Q: The target is a WcaF family extracellular polysaccharide biosynthesis acetyltransferase from Cyanophyceae: MRLDQYSLGSYTPGAPYWKQMLWYFVGSPLVQSYYLPFSGPKVWLLRRFGAQIGQGVRIKPGVRVKFPWRLTIGDYVWIGENAWLDNLAEITIESHVCISQDVYLCTGNHDWNHPSFALRTASIYIQQGSWLAARSVVGPGVTICLKLKQI

The starting nanobody, numbered sequentially along its chain, is: EVQLQASGGGFVQPGGSLRLSCAASGATSNIFAMGWFRQAPGKEREFVSAILARNPNIHYYADSVKGRFTISRDNSKNTVYLQMNSLRAEDTATYYCAWSTGGARPEYYDYWGQGTQVTVSS

This is the structural model for those sequences.
Amino acid sequence: MRLDQYSLGSYTPGAPYWKQMLWYFVGSPLVQSYYLPFSGPKVWLLRRFGAQIGQGVRIKPGVRVKFPWRLTIGDYVWIGENAWLDNLAEITIESHVCISQDVYLCTGNHDWNHPSFALRTASIYIQQGSWLAARSVVGPGVTICLKLKQI
Amino acid sequence: EVQLQASGGGFVQPGGSLRLSCAASGATSNIFAMGWFRQAPGKEREFVSAILARNPNIHYYADSVKGRFTISRDNSKNTVYLQMNSLRAEDTATYYCAWSTGGARPEYYDYWGQGTQVTVSS
């Protein structure tokens, strides 16, 4: 691992730079705000930046979304306080999912065995009826299934 | 309002192939997933396959069609395809395209297109 050789490789954020900057400086702070308790304005703002979001979605304060244009949420999803949707790749959440507080959905990792420390991304998919417990971490390329037998 | 147009049905011999198309038009940004269902005469409608609209790498198949049918999506169009290979007589049915607002499992498809007939016989 050589951090002086770091590169993004072929990765792209998937939007023009002006949209990334507008989201970074304006959109993301408003969605994260503890002074805006209502989900409606936050959902509207996420949609304006390219998210697909169904009806009845609840977004608590402190929620971070990296790239709204890579976010798809069904109906009646609850996203708990300070959840981090780190969607360098697509995050897809089916209807009737509950994401508890401080959950981290991480779509990116690095190739620590390569000198460039290159970014690697893979999508996350959360199937309907799932409940992610507080402070859970979901890594790149993981699918959370409703029908998983508890182990 | 999403409207679905299914096409590509026909007659084919056992072991043959057909490709079905389902074109979506209207308010297509509301589509979470698109799916194929089939109904043989005197039988209940059954799930065949589904694909997510914004993440087409996520797709599903009924066990009866795994390995023979392939679902795909045209990234430049709101069109979903079902490639049906190694067709059998029991695949004879009316095939319907459907879409959902928030899930990919069979019980979540509330919106349906017209059917297209597929007939597999010697």

A: Every structure and binding outcome here comes from computation, not from experimental measurement.

Q: Does changing the binder's Ile31 to Leu make it stick better in the predictions?

A: No, predicted binding gets worse. Ile31, in CDR1, hydrogen bonds through its backbone to target Gln52, while the leucine variant has no reliable placement. Leucine has the same backbone atoms, so isoleucine's branching may help shape the loop. The starting design remains the incumbent.

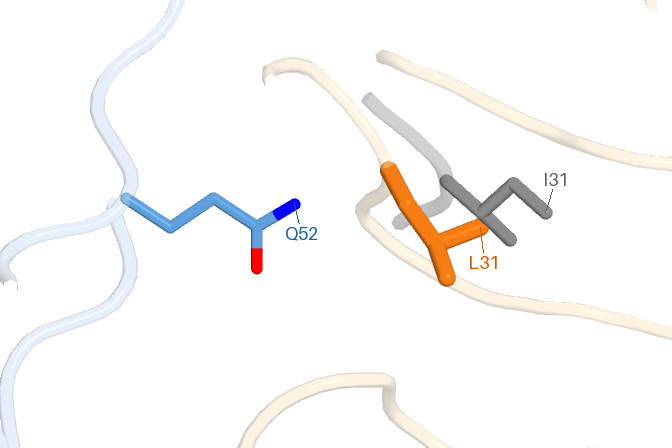
Ile31 to Leu near Gln52, with the old side chain gray, the new one orange and target residues blue. The close-ups each come from a single predicted structure, whose polar contacts are dashed; only those that persist from model to model count as bonds in the text.

Q: Suppose someone swaps Thr101 to Arg and Gly103 to Ala in CDR3. Is that a predicted upgrade?

A: Yes, an upgrade. Thr101's hydrogen bond to target Asp75 becomes a salt bridge, pairing arginine with the acid. Gly103 only grazes target Glu94, whereas alanine's methyl rests against Glu94 and Gln128. Framework Tyr60 loses its hydrogen bond to target Gln127. Either substitution could supply the gain, and both carry forward.

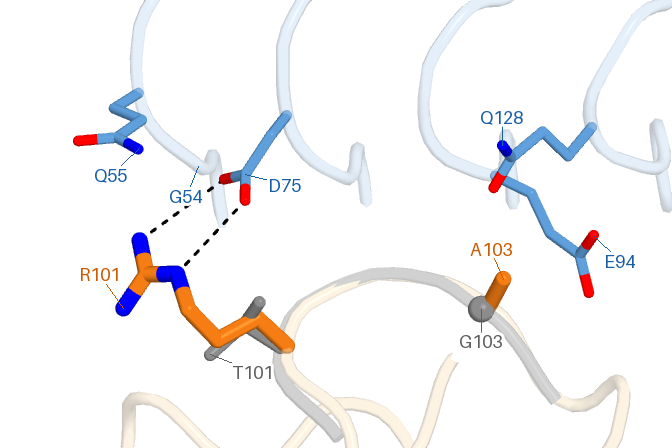
Thr101 to Arg and Gly103 to Ala, with target Asp75, Glu94 and Gln128.

Q: Do Ser29 to Asp and Asn30 to Arg weaken or strengthen predicted binding?

A: They strengthen it, and both join the incumbent. In CDR1, position 29 only brushes target Gln52 before and after, while position 30 goes from no lasting contact to brushing the same residue. Such faint contacts don't explain the gain.

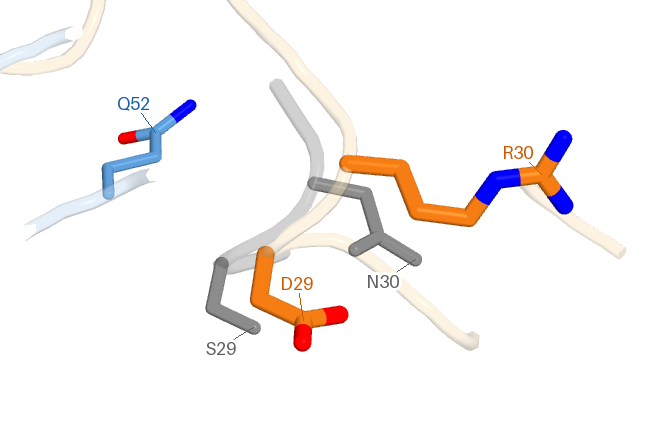
Ser29 to Asp and Asn30 to Arg beside target Gln52.

Q: Do Asp29 to Asn and Gly102 to Asp disrupt the modelled association?

A: Yes, severely, so the incumbent stands. Asp29 has little contact to lose, but Gly102 in CDR3 hydrogen bonds backbone to backbone with target Ser95. The variant has no dependable binding position, and this step cannot separate the two substitutions.

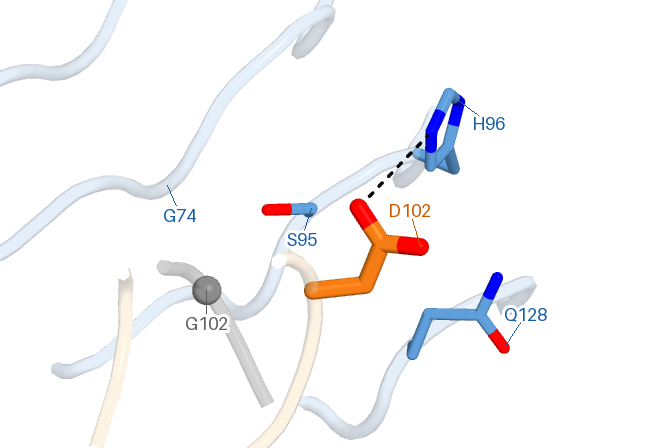
Gly102 to Asp among target Gly74, Ser95, His96 and Gln128.

Q: Is Gly102 to Ala expected to make the binder stick better?

A: No, predicted binding is far worse, and glycine stays. Alanine keeps the backbone pairing with target Ser95 and adds another hydrogen bond to it. Binder Tyr108 gains a hydrogen bond to target Gln128, while binder Ala103 loses its packing there. These shifts hardly account for so large a drop.

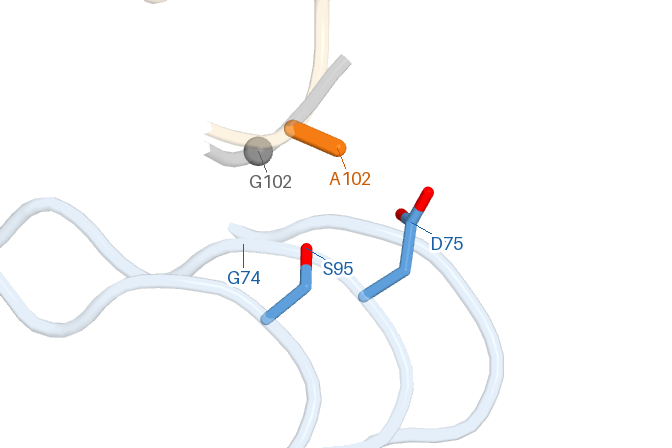
Gly102 to Ala with target Gly74, Asp75 and Ser95.

Q: Would Gly102 to Asn be an upgrade?

A: No, it is a large predicted downgrade and is dropped. Glycine's backbone pairing with target Ser95 gives way to an uncertain placement of the binder. Together with alanine, this suggests either too little room for a side chain or a backbone bend that only glycine adopts easily.

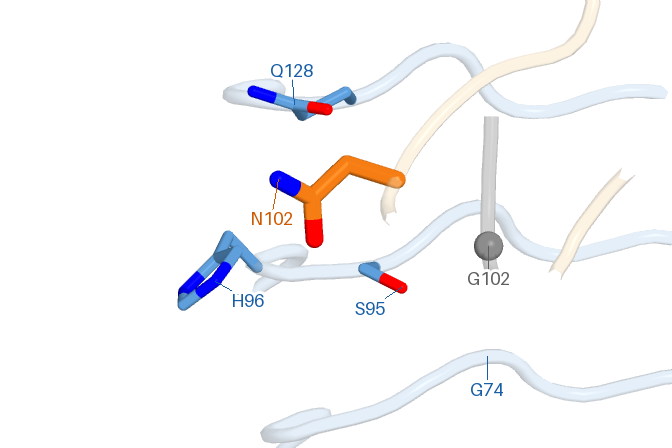
Gly102 to Asn near target Gly74, Ser95, His96 and Gln128.

Q: Does Leu52 to Val, in CDR2, weaken or strengthen binding?

A: It strengthens predicted binding, giving a new incumbent. Both side chains lie against Tyr125 on a target strand. With valine, binder Phe32 gains contact with target Gly74 and Tyr125, and binder Tyr60 regains its hydrogen bond to target Gln127. The shorter hydrophobic side chain may let its neighbors settle closer.

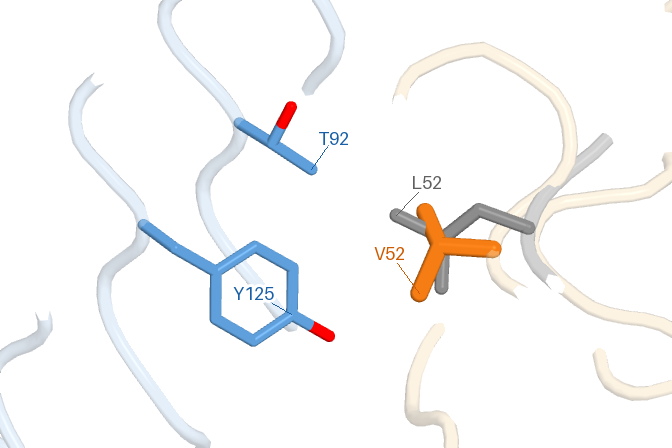
Leu52 to Val with target Thr92 and Tyr125.

Q: Do Phe32 to Asp and Glu107 to Leu disrupt the association?

A: Yes, the predicted loss is large, and neither is kept. Phe32, in CDR1, spreads across target Thr72, Gly74, Thr92, Ile93, Glu94 and Tyr125, while Glu107 in CDR3 makes no consistent contact. The variant finds no convincing fit. Replacing a broad ring with a small acid near target Glu94 is the likelier cause, though it isn't isolated.

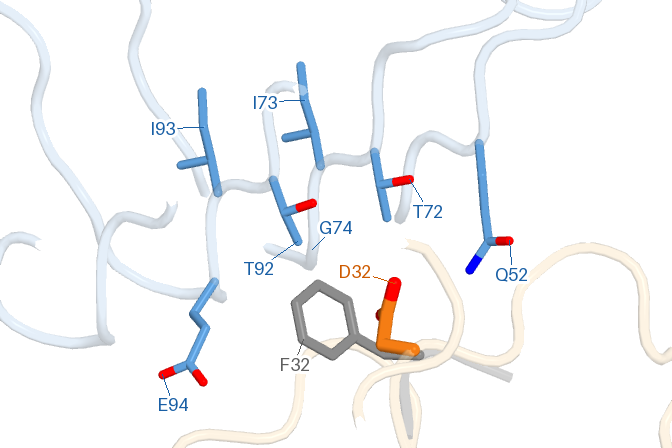
Phe32 to Asp, laid onto the earlier design's pose, with target Thr72, Gly74, Thr92, Ile93 and Glu94.

Q: Do Asp29 to Phe and Arg54 to Ile make the binder stick better?

A: No, predicted binding is far worse, and the incumbent holds. Asp29 merely skims target Gln52. Arg54, in CDR2, leans on Gln52 and hydrogen bonds to target Thr72 and the backbones of Gly50 and Trp69. Isoleucine's side chain cannot donate those bonds, which may be why the variant cannot be placed reliably, but Phe29 could contribute too.

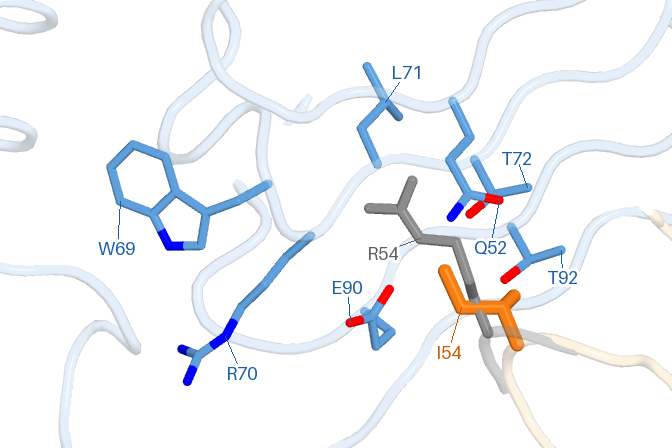
Arg54 to Ile with target Gln52, Trp69 and Thr72.

Q: Suppose Gly102 goes to Ser. Is that an upgrade?

A: No, it is a steep predicted downgrade, so glycine remains. Serine preserves the backbone hydrogen bonds to target Ser95, so those contacts don't explain the loss. Crowding or loop strain would fit this result as well.

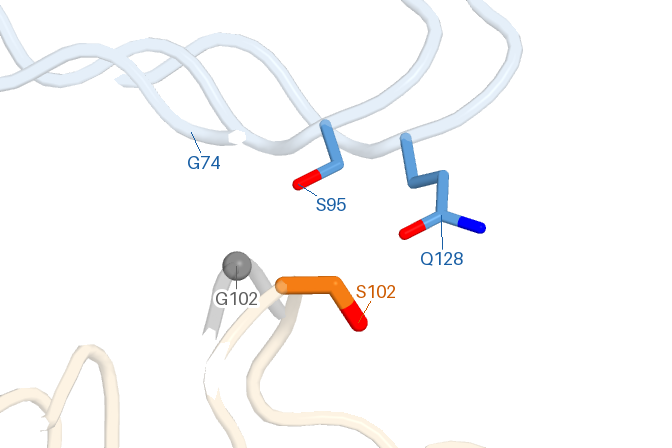
Gly102 to Ser beside target Gly74, Ser95 and Gln128.

Q: Does Gly102 to Tyr weaken or strengthen binding?

A: It greatly weakens predicted binding and is set aside. Glycine holds the loop against target Ser95, whereas tyrosine leaves the binding position unresolved. A bulky ring apparently cannot be accommodated where even a methyl is costly.

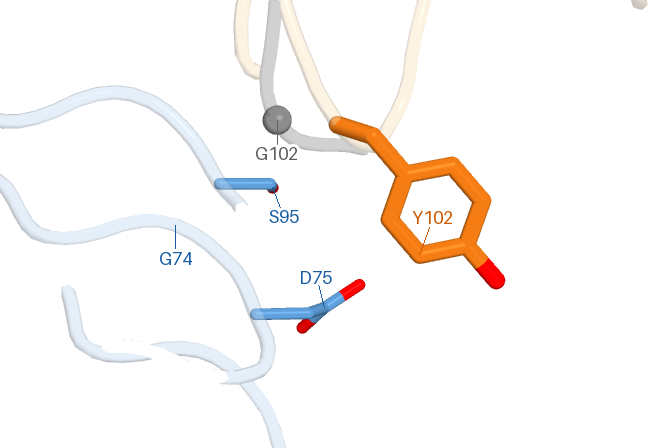
Gly102 to Tyr with target Gly74, Asp75 and Ser95.

Q: Does Tyr108 to Arg, in CDR3, disrupt the association?

A: Yes, predicted binding falls, and tyrosine stays. Its ring lies against target Gln128, while arginine hydrogen bonds to that residue instead. Binder Arg105 gains a hydrogen bond to the Gln128 backbone, but binder Ala103 stops packing on Gln128. The new polar contacts seem not to repay the lost packing.

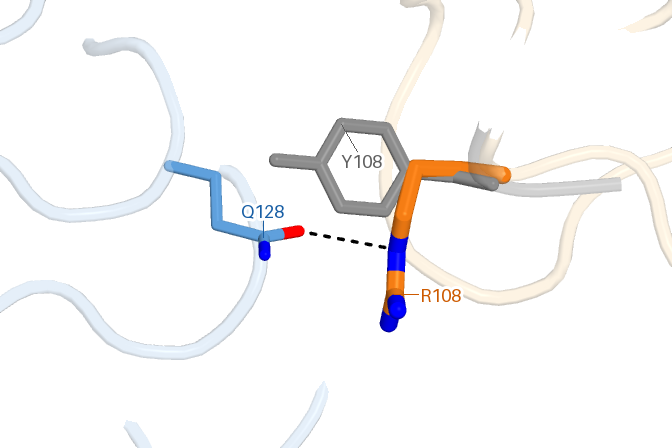
Tyr108 to Arg next to target Gln128.

Q: Do Gly102 to Tyr and Ala104 to Asp together make the binder stick better?

A: No, predicted binding is far worse, and both are discarded. In the incumbent, the backbones of these CDR3 residues bond to target Ser95 and Glu94, respectively; the variant has no trustworthy docking position. Tyr102 alone already causes a large loss, so Asp104 offers no evident rescue and its own effect is unknown.

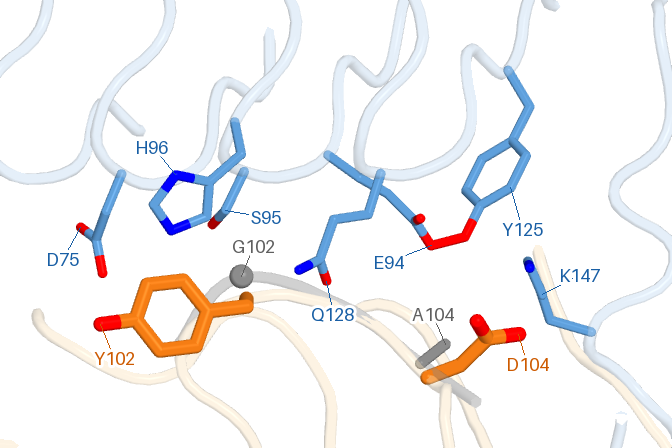
Gly102 to Tyr and Ala104 to Asp, with target Asp75, Glu94, Ser95 and Gln128.

Q: Would Asp29 to Ser with Arg105 to Phe be an upgrade?

A: No, a predicted downgrade, leaving the incumbent unchanged. Position 29 goes from grazing target Gln52 to a backbone hydrogen bond with it. In CDR3, Arg105 only brushes target Gln127 and Gln128, while phenylalanine rests on Gln127 and Ile151. Binder Tyr108 also gains a hydrogen bond to target Gln128. The added contacts leave the decline unexplained.

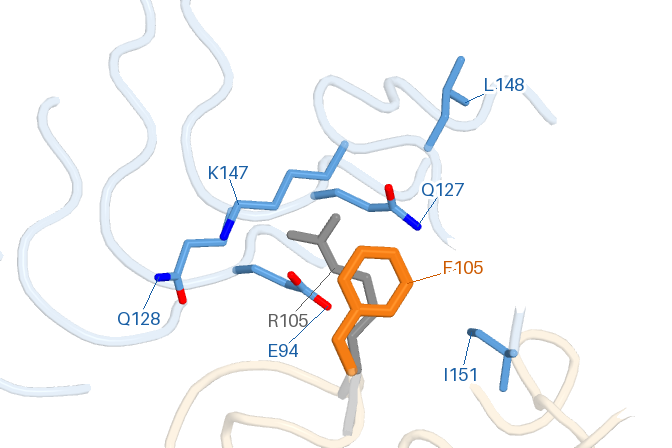
Arg105 to Phe with target Gln127, Gln128 and Ile151.

Q: Do Phe32 to Leu and Arg101 to Lys weaken or strengthen binding?

A: They weaken predicted binding, and neither carries forward. Leucine still meets target Thr72, Thr92 and Glu94 but loses Gly74, Ile93 and Tyr125. Lysine is only in faint contact with target Gly74 and Asp75, without arginine's salt bridge. Binder Tyr108 gains a hydrogen bond to target Gln128. Keeping hydrophobicity and charge seems insufficient without the right shape, though either substitution could dominate.

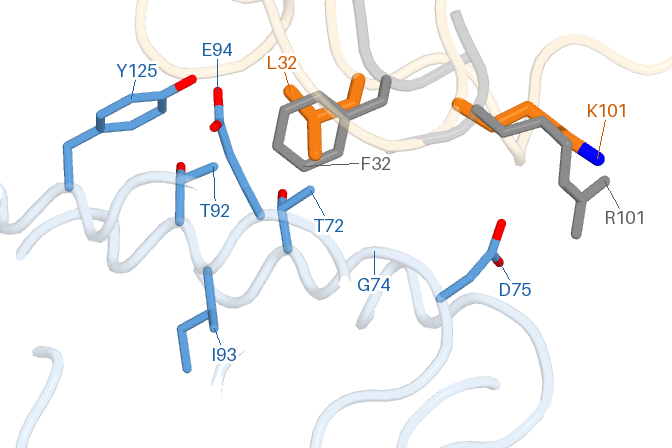
Phe32 to Leu and Arg101 to Lys, with target Thr72, Gly74, Asp75, Ile93 and Tyr125.

Q: Which design comes out best overall?

A: The one carrying Ser29 to Asp, Asn30 to Arg, Leu52 to Val, Thr101 to Arg and Gly103 to Ala. Its predicted binding is far better than the start's, with moderate confidence in the interface: EVQLQASGGGFVQPGGSLRLSCAASGATDRIFAMGWFRQAPGKEREFVSAIVARNPNIHYYADSVKGRFTISRDNSKNTVYLQMNSLRAEDTATYYCAWSRGAARPEYYDYWGQGTQVTVSS

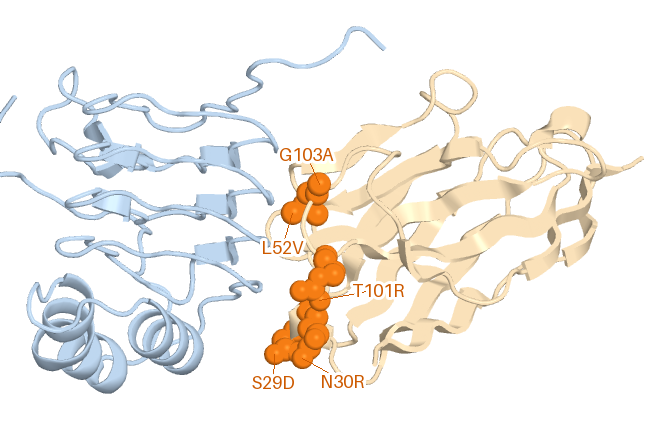
The final complex, with the target pale blue, the binder pale orange and side chains that differ from the start as orange spheres.

Q: What does this target want from a binder?

A: The predictions favor a broad aromatic at binder position 32, covering the target strands around Thr72 and Thr92, with hydrophobic Val52 and Ile58 against target Tyr125. Binder Arg54 donates hydrogen bonds to target Gly50, Trp69 and Thr72, and binder Tyr60 bonds to target Gln127. CDR1 does best with Ile31 at target Gln52, preceded by the Asp29 and Arg30 pair.

In CDR3, they favor Arg101 facing target Asp75, Gly102 pairing with target Ser95, small Ala103 and Ala104 beside target Glu94, and the Tyr108 ring on target Gln128.

Above all, they argue against a side chain at position 102. Leu31 and Arg108 also fare worse, as do the paired substitutions that remove Phe32, Arg54, Arg101 or Arg105. Extra hydrogen bonds alone are no assurance of better predicted binding.